Side-chain substitutions in a minibinder against a DUF192 domain

The target was a DUF192 domain-containing protein from unclassified Spirochaetota.

Target sequence: MNFKCICTLLFLGLAFAPSISGNRFCLIQIINKNGTSAPLYAEVAETEEARRRGLMHRKEMPFNRGMLFVFEFEQRLNFWMKDTYLPLSIAFIDKDGVITEICDMRPLDTSVIRSKMPARYALEVSRGWFAKNNITQGSRIPFHGCVGK

Starting binder, the first incumbent: MRLLNGYSPEELADMYIEFYEELFPDEEERLAALDEKLDEIDENPESTDEEREVARLIREEIA

Predicted starting complex, target first:
Amino acid sequence: MNFKCICTLLFLGLAFAPSISGNRFCLIQIINKNGTSAPLYAEVAETEEARRRGLMHRKEMPFNRGMLFVFEFEQRLNFWMKDTYLPLSIAFIDKDGVITEICDMRPLDTSVIRSKMPARYALEVSRGWFAKNNITQGSRIPFHGCVGK
Amino acid sequence: MRLLNGYSPEELADMYIEFYEELFPDEEERLAALDEKLDEIDENPESTDEEREVARLIREEIA
């Protein structure tokens, strides 16, 4: 691997810590209500262990980073903010890649956040990211091989 | 956030107690906050059987 290729990967900053979490990363595109694509570098939580850990204990996350939770089938999802110190938003996403609901959460909120509809995926981002990118209920994620199957 | 799906009711009860211990070091405030949350669960017609079982287990633990 030549020096320029290594430097380019390092400047992206995304691959610095693949061993820290063990989760892979994926660039996803979210198509907002205006038809414009918003890119996000998502850490993929697709094992039971990764989903249970989530973003617990993270002290910071770059604004254009997030976590995509992947399930084998649609189900009602329940999350809470125990041990979670980042201000976050979560989108619940059906099997067709459509965002059905977006919720904002404060650090250490005691509420259980339960999806109103079955969800195949959940996407966590920094609070304010969805609003900044005009992403709302009905926005779509064409997963382009980011998720298995 | 932390996913709750897949934990047993006993595990969830312990996790609730741990969470409230971290948030409310004072026992009187903690028990009052828990009692309010447990009443909310019991009184909510949309609460699942699992959520009601978790509430029952928490009450037994703190009684």

Every structure and binding outcome here was predicted from a modelled interface, and none was measured.

The first design made the substitution Leu23Glu in the binder's first helix, where leucine had rested against target Leu108. Introduced into the binder, it gave a predicted affinity that was severely compromised. The variant could not be placed reliably on the target. A charged carboxylate was probably a poor partner for that nonpolar neighbour.

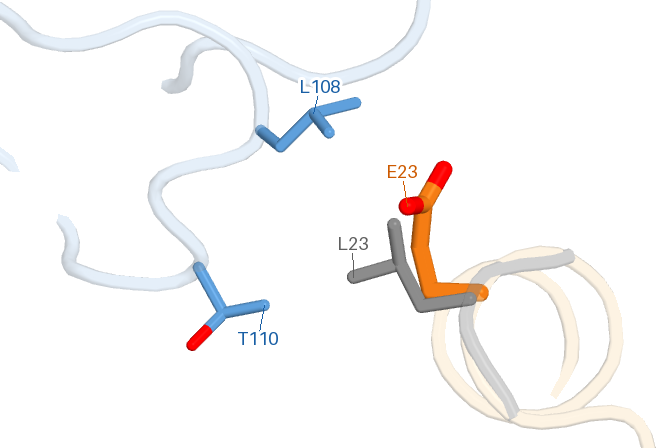
Leu23Glu beside target Leu108 and Thr110, with the old side chain gray, the new one orange and target residues blue. These views use one predicted model apiece and draw its polar contacts as dashes; the discussion ignores those that don't recur across predictions.

Met1Trp changed the binder's first residue, which had nestled among target Phe79, Trp80, Met81, Ile90, Met105, Ile113 and Glu124, hydrogen-bonding to the last through its backbone. The predicted binding outlook was negative, and no dependable complex emerged. This largely hydrophobic pocket may have suited a slim, flexible chain better than a rigid indole.

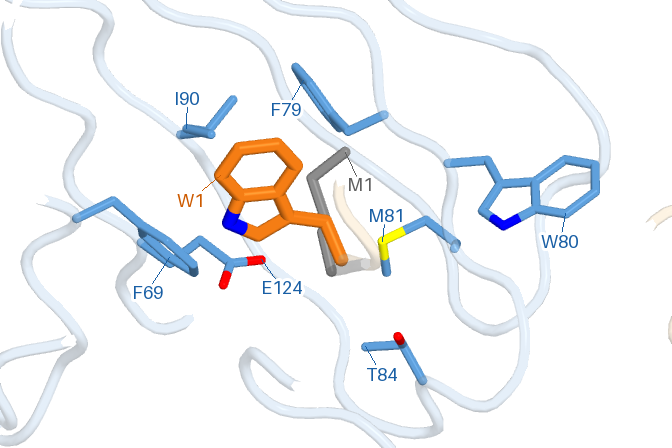
Met1Trp with target Phe79, Trp80, Met81, Ile90 and Glu124.

Tyr16Pro and Leu23Phe replaced first-helix residues that had touched target Trp80 and Leu108, respectively. Judged against the incumbent, the variant's modelled hold was far looser, and its position was uncertain. Proline lacks the amide hydrogen a helix needs, making it a plausible cause, though the bulkier phenylalanine could have contributed.

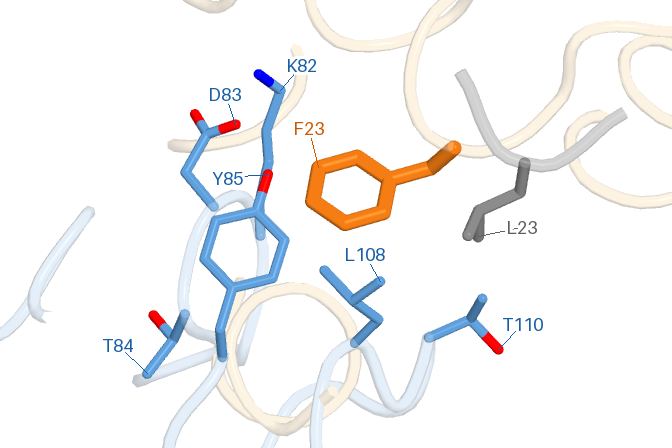
Leu23Phe, laid onto the earlier design's pose, near target Lys82, Tyr85, Leu108 and Thr110.

The next design paired Tyr16Trp, at the contact with target Trp80, with Phe19Ile, whose original ring had met target Trp80, Lys82, Leu108, Asp109 and Thr110. It was predicted to bind much worse. With no trustworthy arrangement to inspect, crowding at binder position 16 and lost coverage at 19 both remained possible.

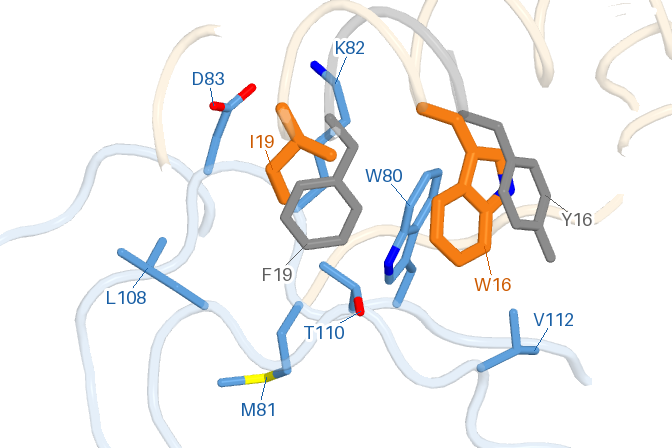
Phe19Ile and Tyr16Trp with target Trp80, Lys82, Leu108, Thr110 and Val112.

Tyr7Trp and Tyr20His exchanged a loop tyrosine lying against target Arg52 and a helical one against target Thr110. Binding was expected to decrease relative to the incumbent. The binding geometry was unresolved, so neither change in ring size could be singled out.

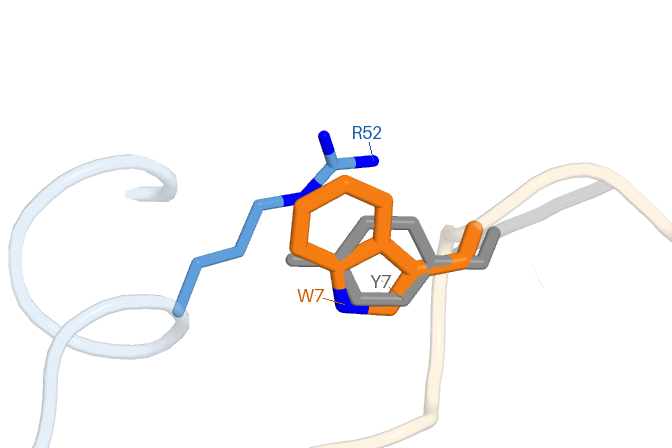
Tyr7Trp beside target Arg52.

Leu3Asn came with Glu61Arg. Binder Leu3, in the N-terminal loop, had contacted target Arg51, Phe71 and Phe79, while Glu61, in the third helix, had no lasting target contact. Together they gave a predicted affinity that was greatly improved, and this design became the incumbent.

Asn3 kept leucine's neighbours, hydrogen-bonded to the backbone of target Asn78, and formed a backbone-to-backbone bond with target Arg51. Binder Arg2 gained a bond to the target Arg52 backbone, although its packing with target Trp80 and that of binder Phe19 with target Asp109 lapsed. A small amide that satisfied backbone groups probably anchored the loop. Arg61 stayed off the interface, but its contribution was not tested separately.

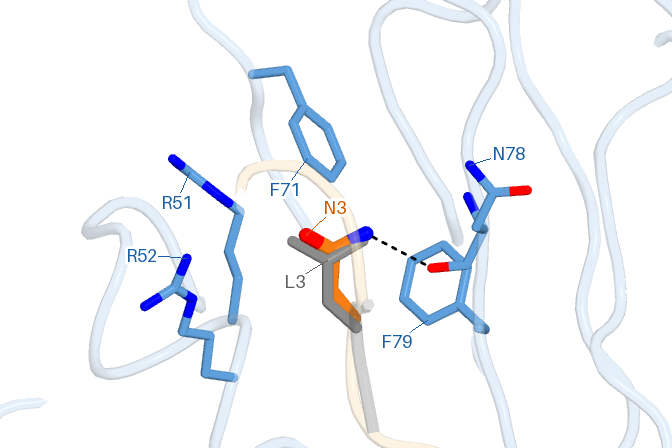
Leu3Asn with target Arg51, Arg52, Phe71, Asn78 and Phe79.

Phe19Met and Phe24Tyr altered the binder ring touching target Trp80, Lys82, Leu108 and Thr110, and a loop residue with no regular target partner. The computed binding outlook was strongly negative. Met19 missed target Leu108, and Tyr24 found no steady partner. Binder Tyr16 gained target Val112, but salt bridges from binder Arg2 to target Asp83 and binder Glu18 to target Lys82 disappeared. The broad ring may have helped seat the whole helix.

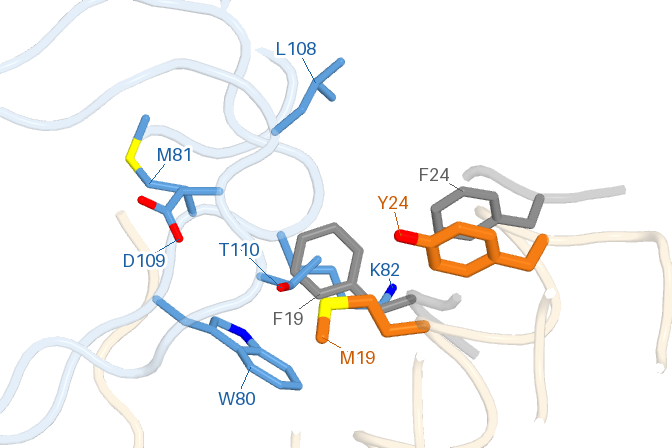
Phe19Met and Phe24Tyr with target Trp80, Lys82, Leu108 and Thr110.

Asn5Leu removed a loop amide that had touched target Leu77 and hydrogen-bonded to target Gln75 and the backbones of Arg76 and Asn78. Against the incumbent, the predicted hold was far looser. Leu5 leaned on target Phe71 and Gln75 and bonded through its backbone to target Arg52, but the original hydrogen bonds were gone. Leucine matched asparagine roughly in size, so the missing polar group was the likely cause.

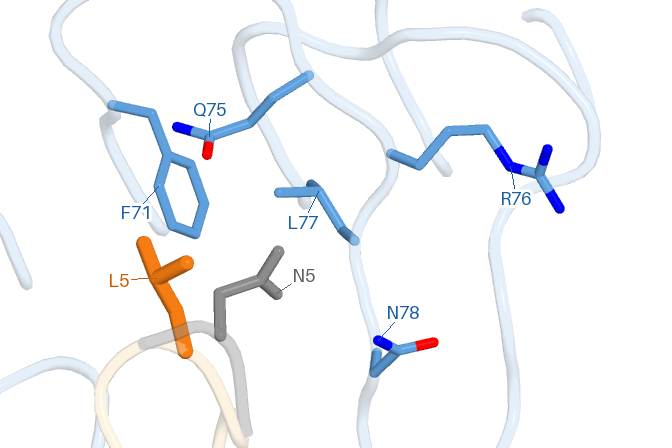
Asn5Leu with target Phe71, Gln75, Arg76, Leu77 and Asn78.

Leu4Glu changed the adjacent loop residue, which had paired backbones with target Asn78 and lain against it and target Phe79, Trp80 and Val112. The variant was predicted to bind much worse, with no convincing docked structure. Shielding a charge from water among these nonpolar groups was presumably costly.

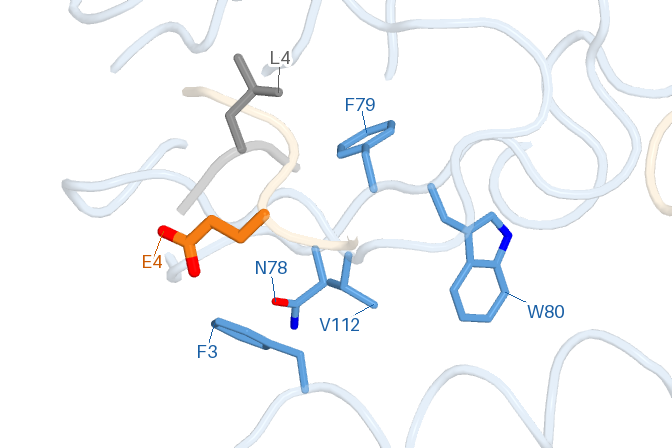
Leu4Glu with target Asn78, Phe79, Trp80 and Val112.

Tyr7Met and Leu23Ile revisited the contacts with target Arg52 and Leu108. Binding was expected to fall below the incumbent's. Both contacts survived, and Ile23 also reached target Thr110. Among other shifts, a backbone bond to target Arg52 passed from binder Gly6 to Asn5. The contacts did not explain the decline.

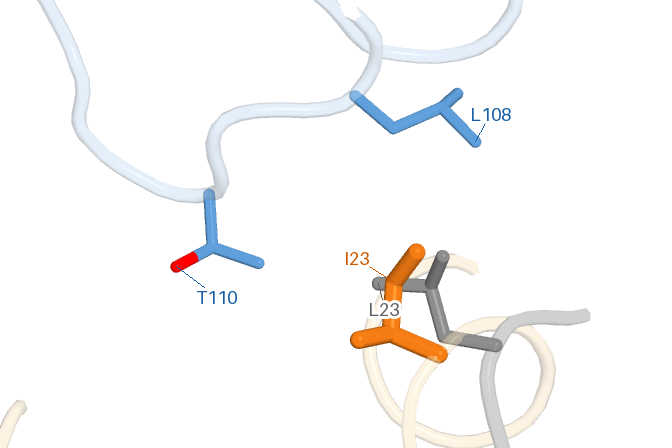
Leu23Ile with target Leu108 and Thr110.

Tyr16Arg, made alone, replaced the helical tyrosine lying against target Trp80. It gave a predicted affinity that was improved, and the design became the incumbent. Arg16 retained Trp80 and added a hydrogen bond to the backbone of target Thr110. Its length probably let it lie along the indole while delivering a donor to the carbonyl beyond.

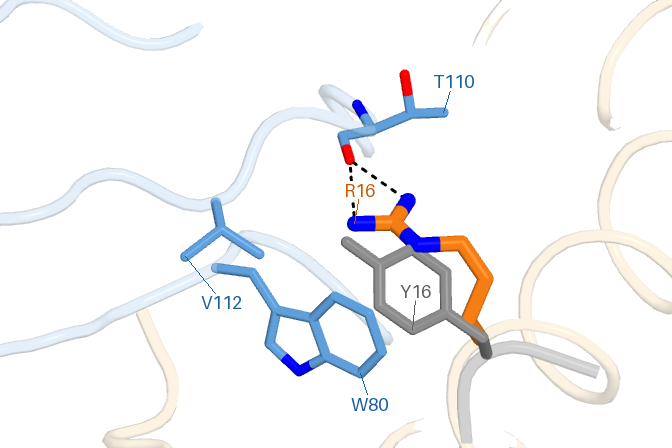
Tyr16Arg with target Trp80, Thr110 and Val112.

Glu18Met replaced a first-helix residue that had touched target Lys82 and formed a salt bridge with it. The modelled binding outlook was negative. Met18 only grazed the lysine, and binder Gly6 lost its bond to target Arg52. The charge pair had apparently been worth more than a nonpolar chain there.

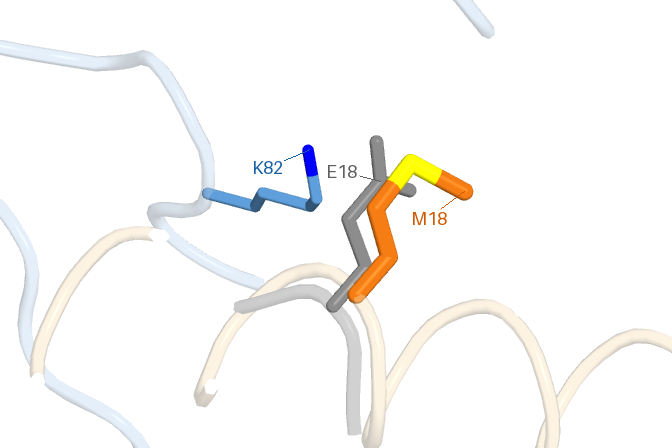
Glu18Met beside target Lys82.

Arg2Phe was combined with Leu23Arg, at the contact with target Leu108. Binder Arg2 had touched target Met56, bonded to the backbones of target Arg52 and Trp80, and formed a salt bridge with target Asp83, despite the like charge of target Lys82 nearby. Compared with the incumbent, the predicted hold was far looser.

Phe2 kept the Trp80 backbone bond and made broader packing contacts, but lost the salt bridge and the Arg52 bond. Arg23 traded target Leu108 for Thr110, and binder Glu22 lost its salt bridge with target Lys82. Either substitution could have been responsible, since each gave up a complementary partner.

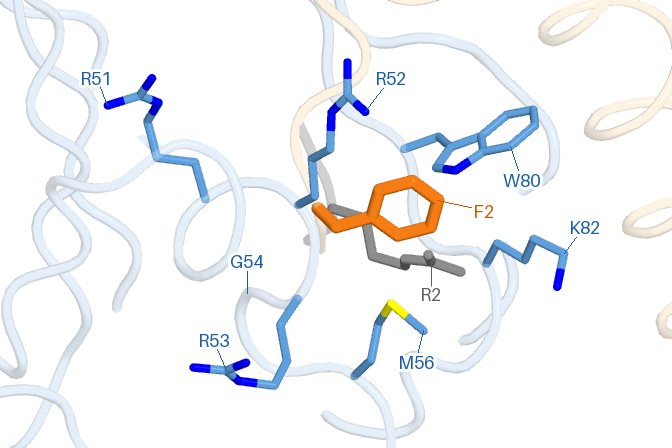
Arg2Phe with target Arg52, Met56, Trp80 and Lys82.

Leu12Ile and Leu38Ala changed residues in the first and second helices, neither in steady contact with the target. The variant was predicted to bind better and became the incumbent. Ile12 just brushed target Trp80, and Ala38 stayed off the interface. Binder Met15 gained target Lys82, while binder Leu4 lost target Phe79 and binder Glu22 lost its salt bridge. These contacts offered no clear explanation, though the helices may have settled differently.

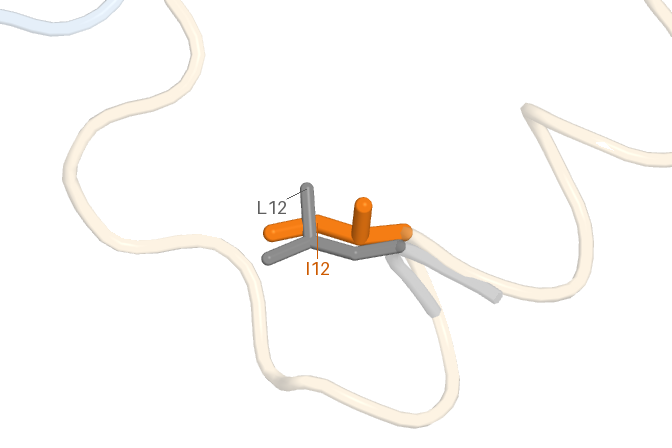
Leu12Ile, with no target residue close enough to be drawn.

Arg16Lys and Phe19Leu replaced the arginine linking target Trp80 and Thr110 and the ring spanning target Trp80, Lys82, Leu108 and Thr110. Binding was expected to drop sharply relative to the incumbent. Lys16 preserved arginine's contacts, whereas Leu19 lost target Trp80 and Leu108. This pointed to the missing ring, without isolating it.

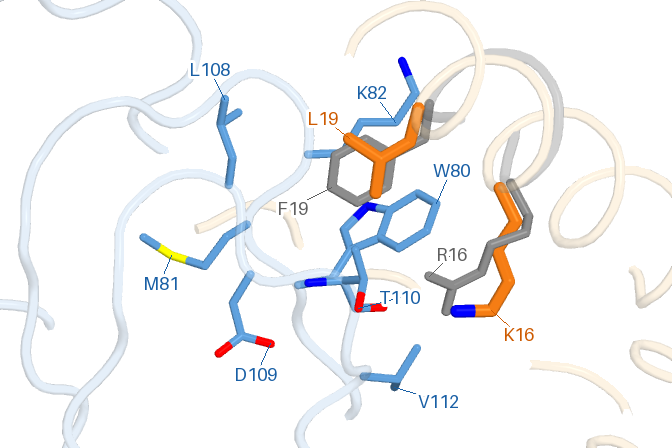
Phe19Leu and Arg16Lys with target Trp80, Lys82, Leu108 and Thr110.

Arg2Glu reversed the binder charge paired with target Asp83, while Lys37Val changed a second-helix residue that had skimmed target Thr110 and Ser111. The pair gave a predicted affinity that was severely compromised, and no reliable bound structure. Repulsion from target Asp83 was a reasonable suspect, although the valine's effect was unknown.

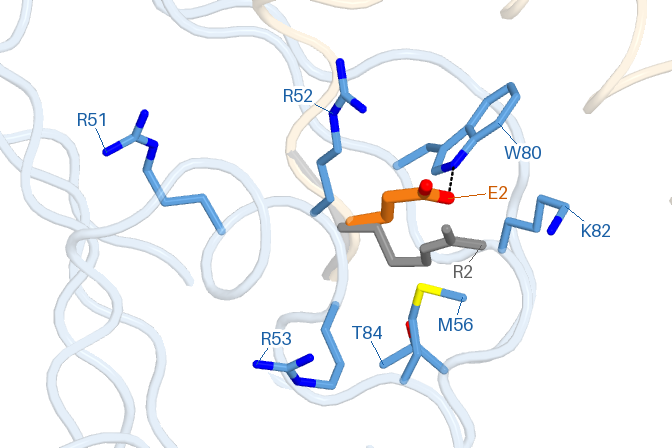
Arg2Glu with target Arg51, Arg52, Met56, Trp80 and Lys82.

The best design overall carried Leu3Asn, Leu12Ile, Tyr16Arg, Leu38Ala and Glu61Arg. It was predicted to bind far better than the starting binder, through a confidently modelled interface.

Final binder: MRNLNGYSPEEIADMRIEFYEELFPDEEERLAALDEKADEIDENPESTDEEREVARLIRERIA

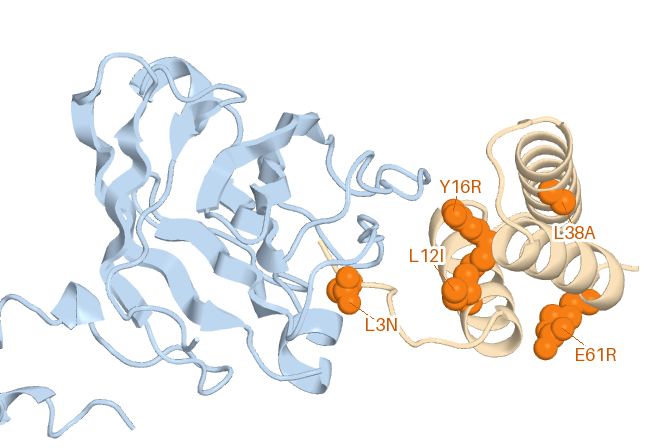
The final complex, with the target pale blue, the binder pale orange and side chains differing from the start as orange spheres.

The predictions favored an interface carried by the binder's N-terminal loop and first helix. In the loop, they favored slender Met1 in the hydrophobic pocket, nonpolar Leu4 beside target Trp80 and Val112, and asparagines at 3 and 5 bonding to the target backbone. Positive Arg2 suited target Asp83. In the helix, they favored the long donor Arg16 reaching target Thr110, acidic Glu18 opposite target Lys82, aromatic Phe19 spanning target Trp80 and Leu108, and nonpolar Leu23. Binder Tyr7 and Tyr20 seemed worth keeping, although the evidence for them, as for positions 2, 3 and 19, came only from paired substitutions.

The predictions disfavored a bulky ring at binder position 1, acids at 4 or 23, and nonpolar replacements at 5 or 18. Less directly, they argued against proline in the first helix and against giving up the charge at 2 or the ring at 19.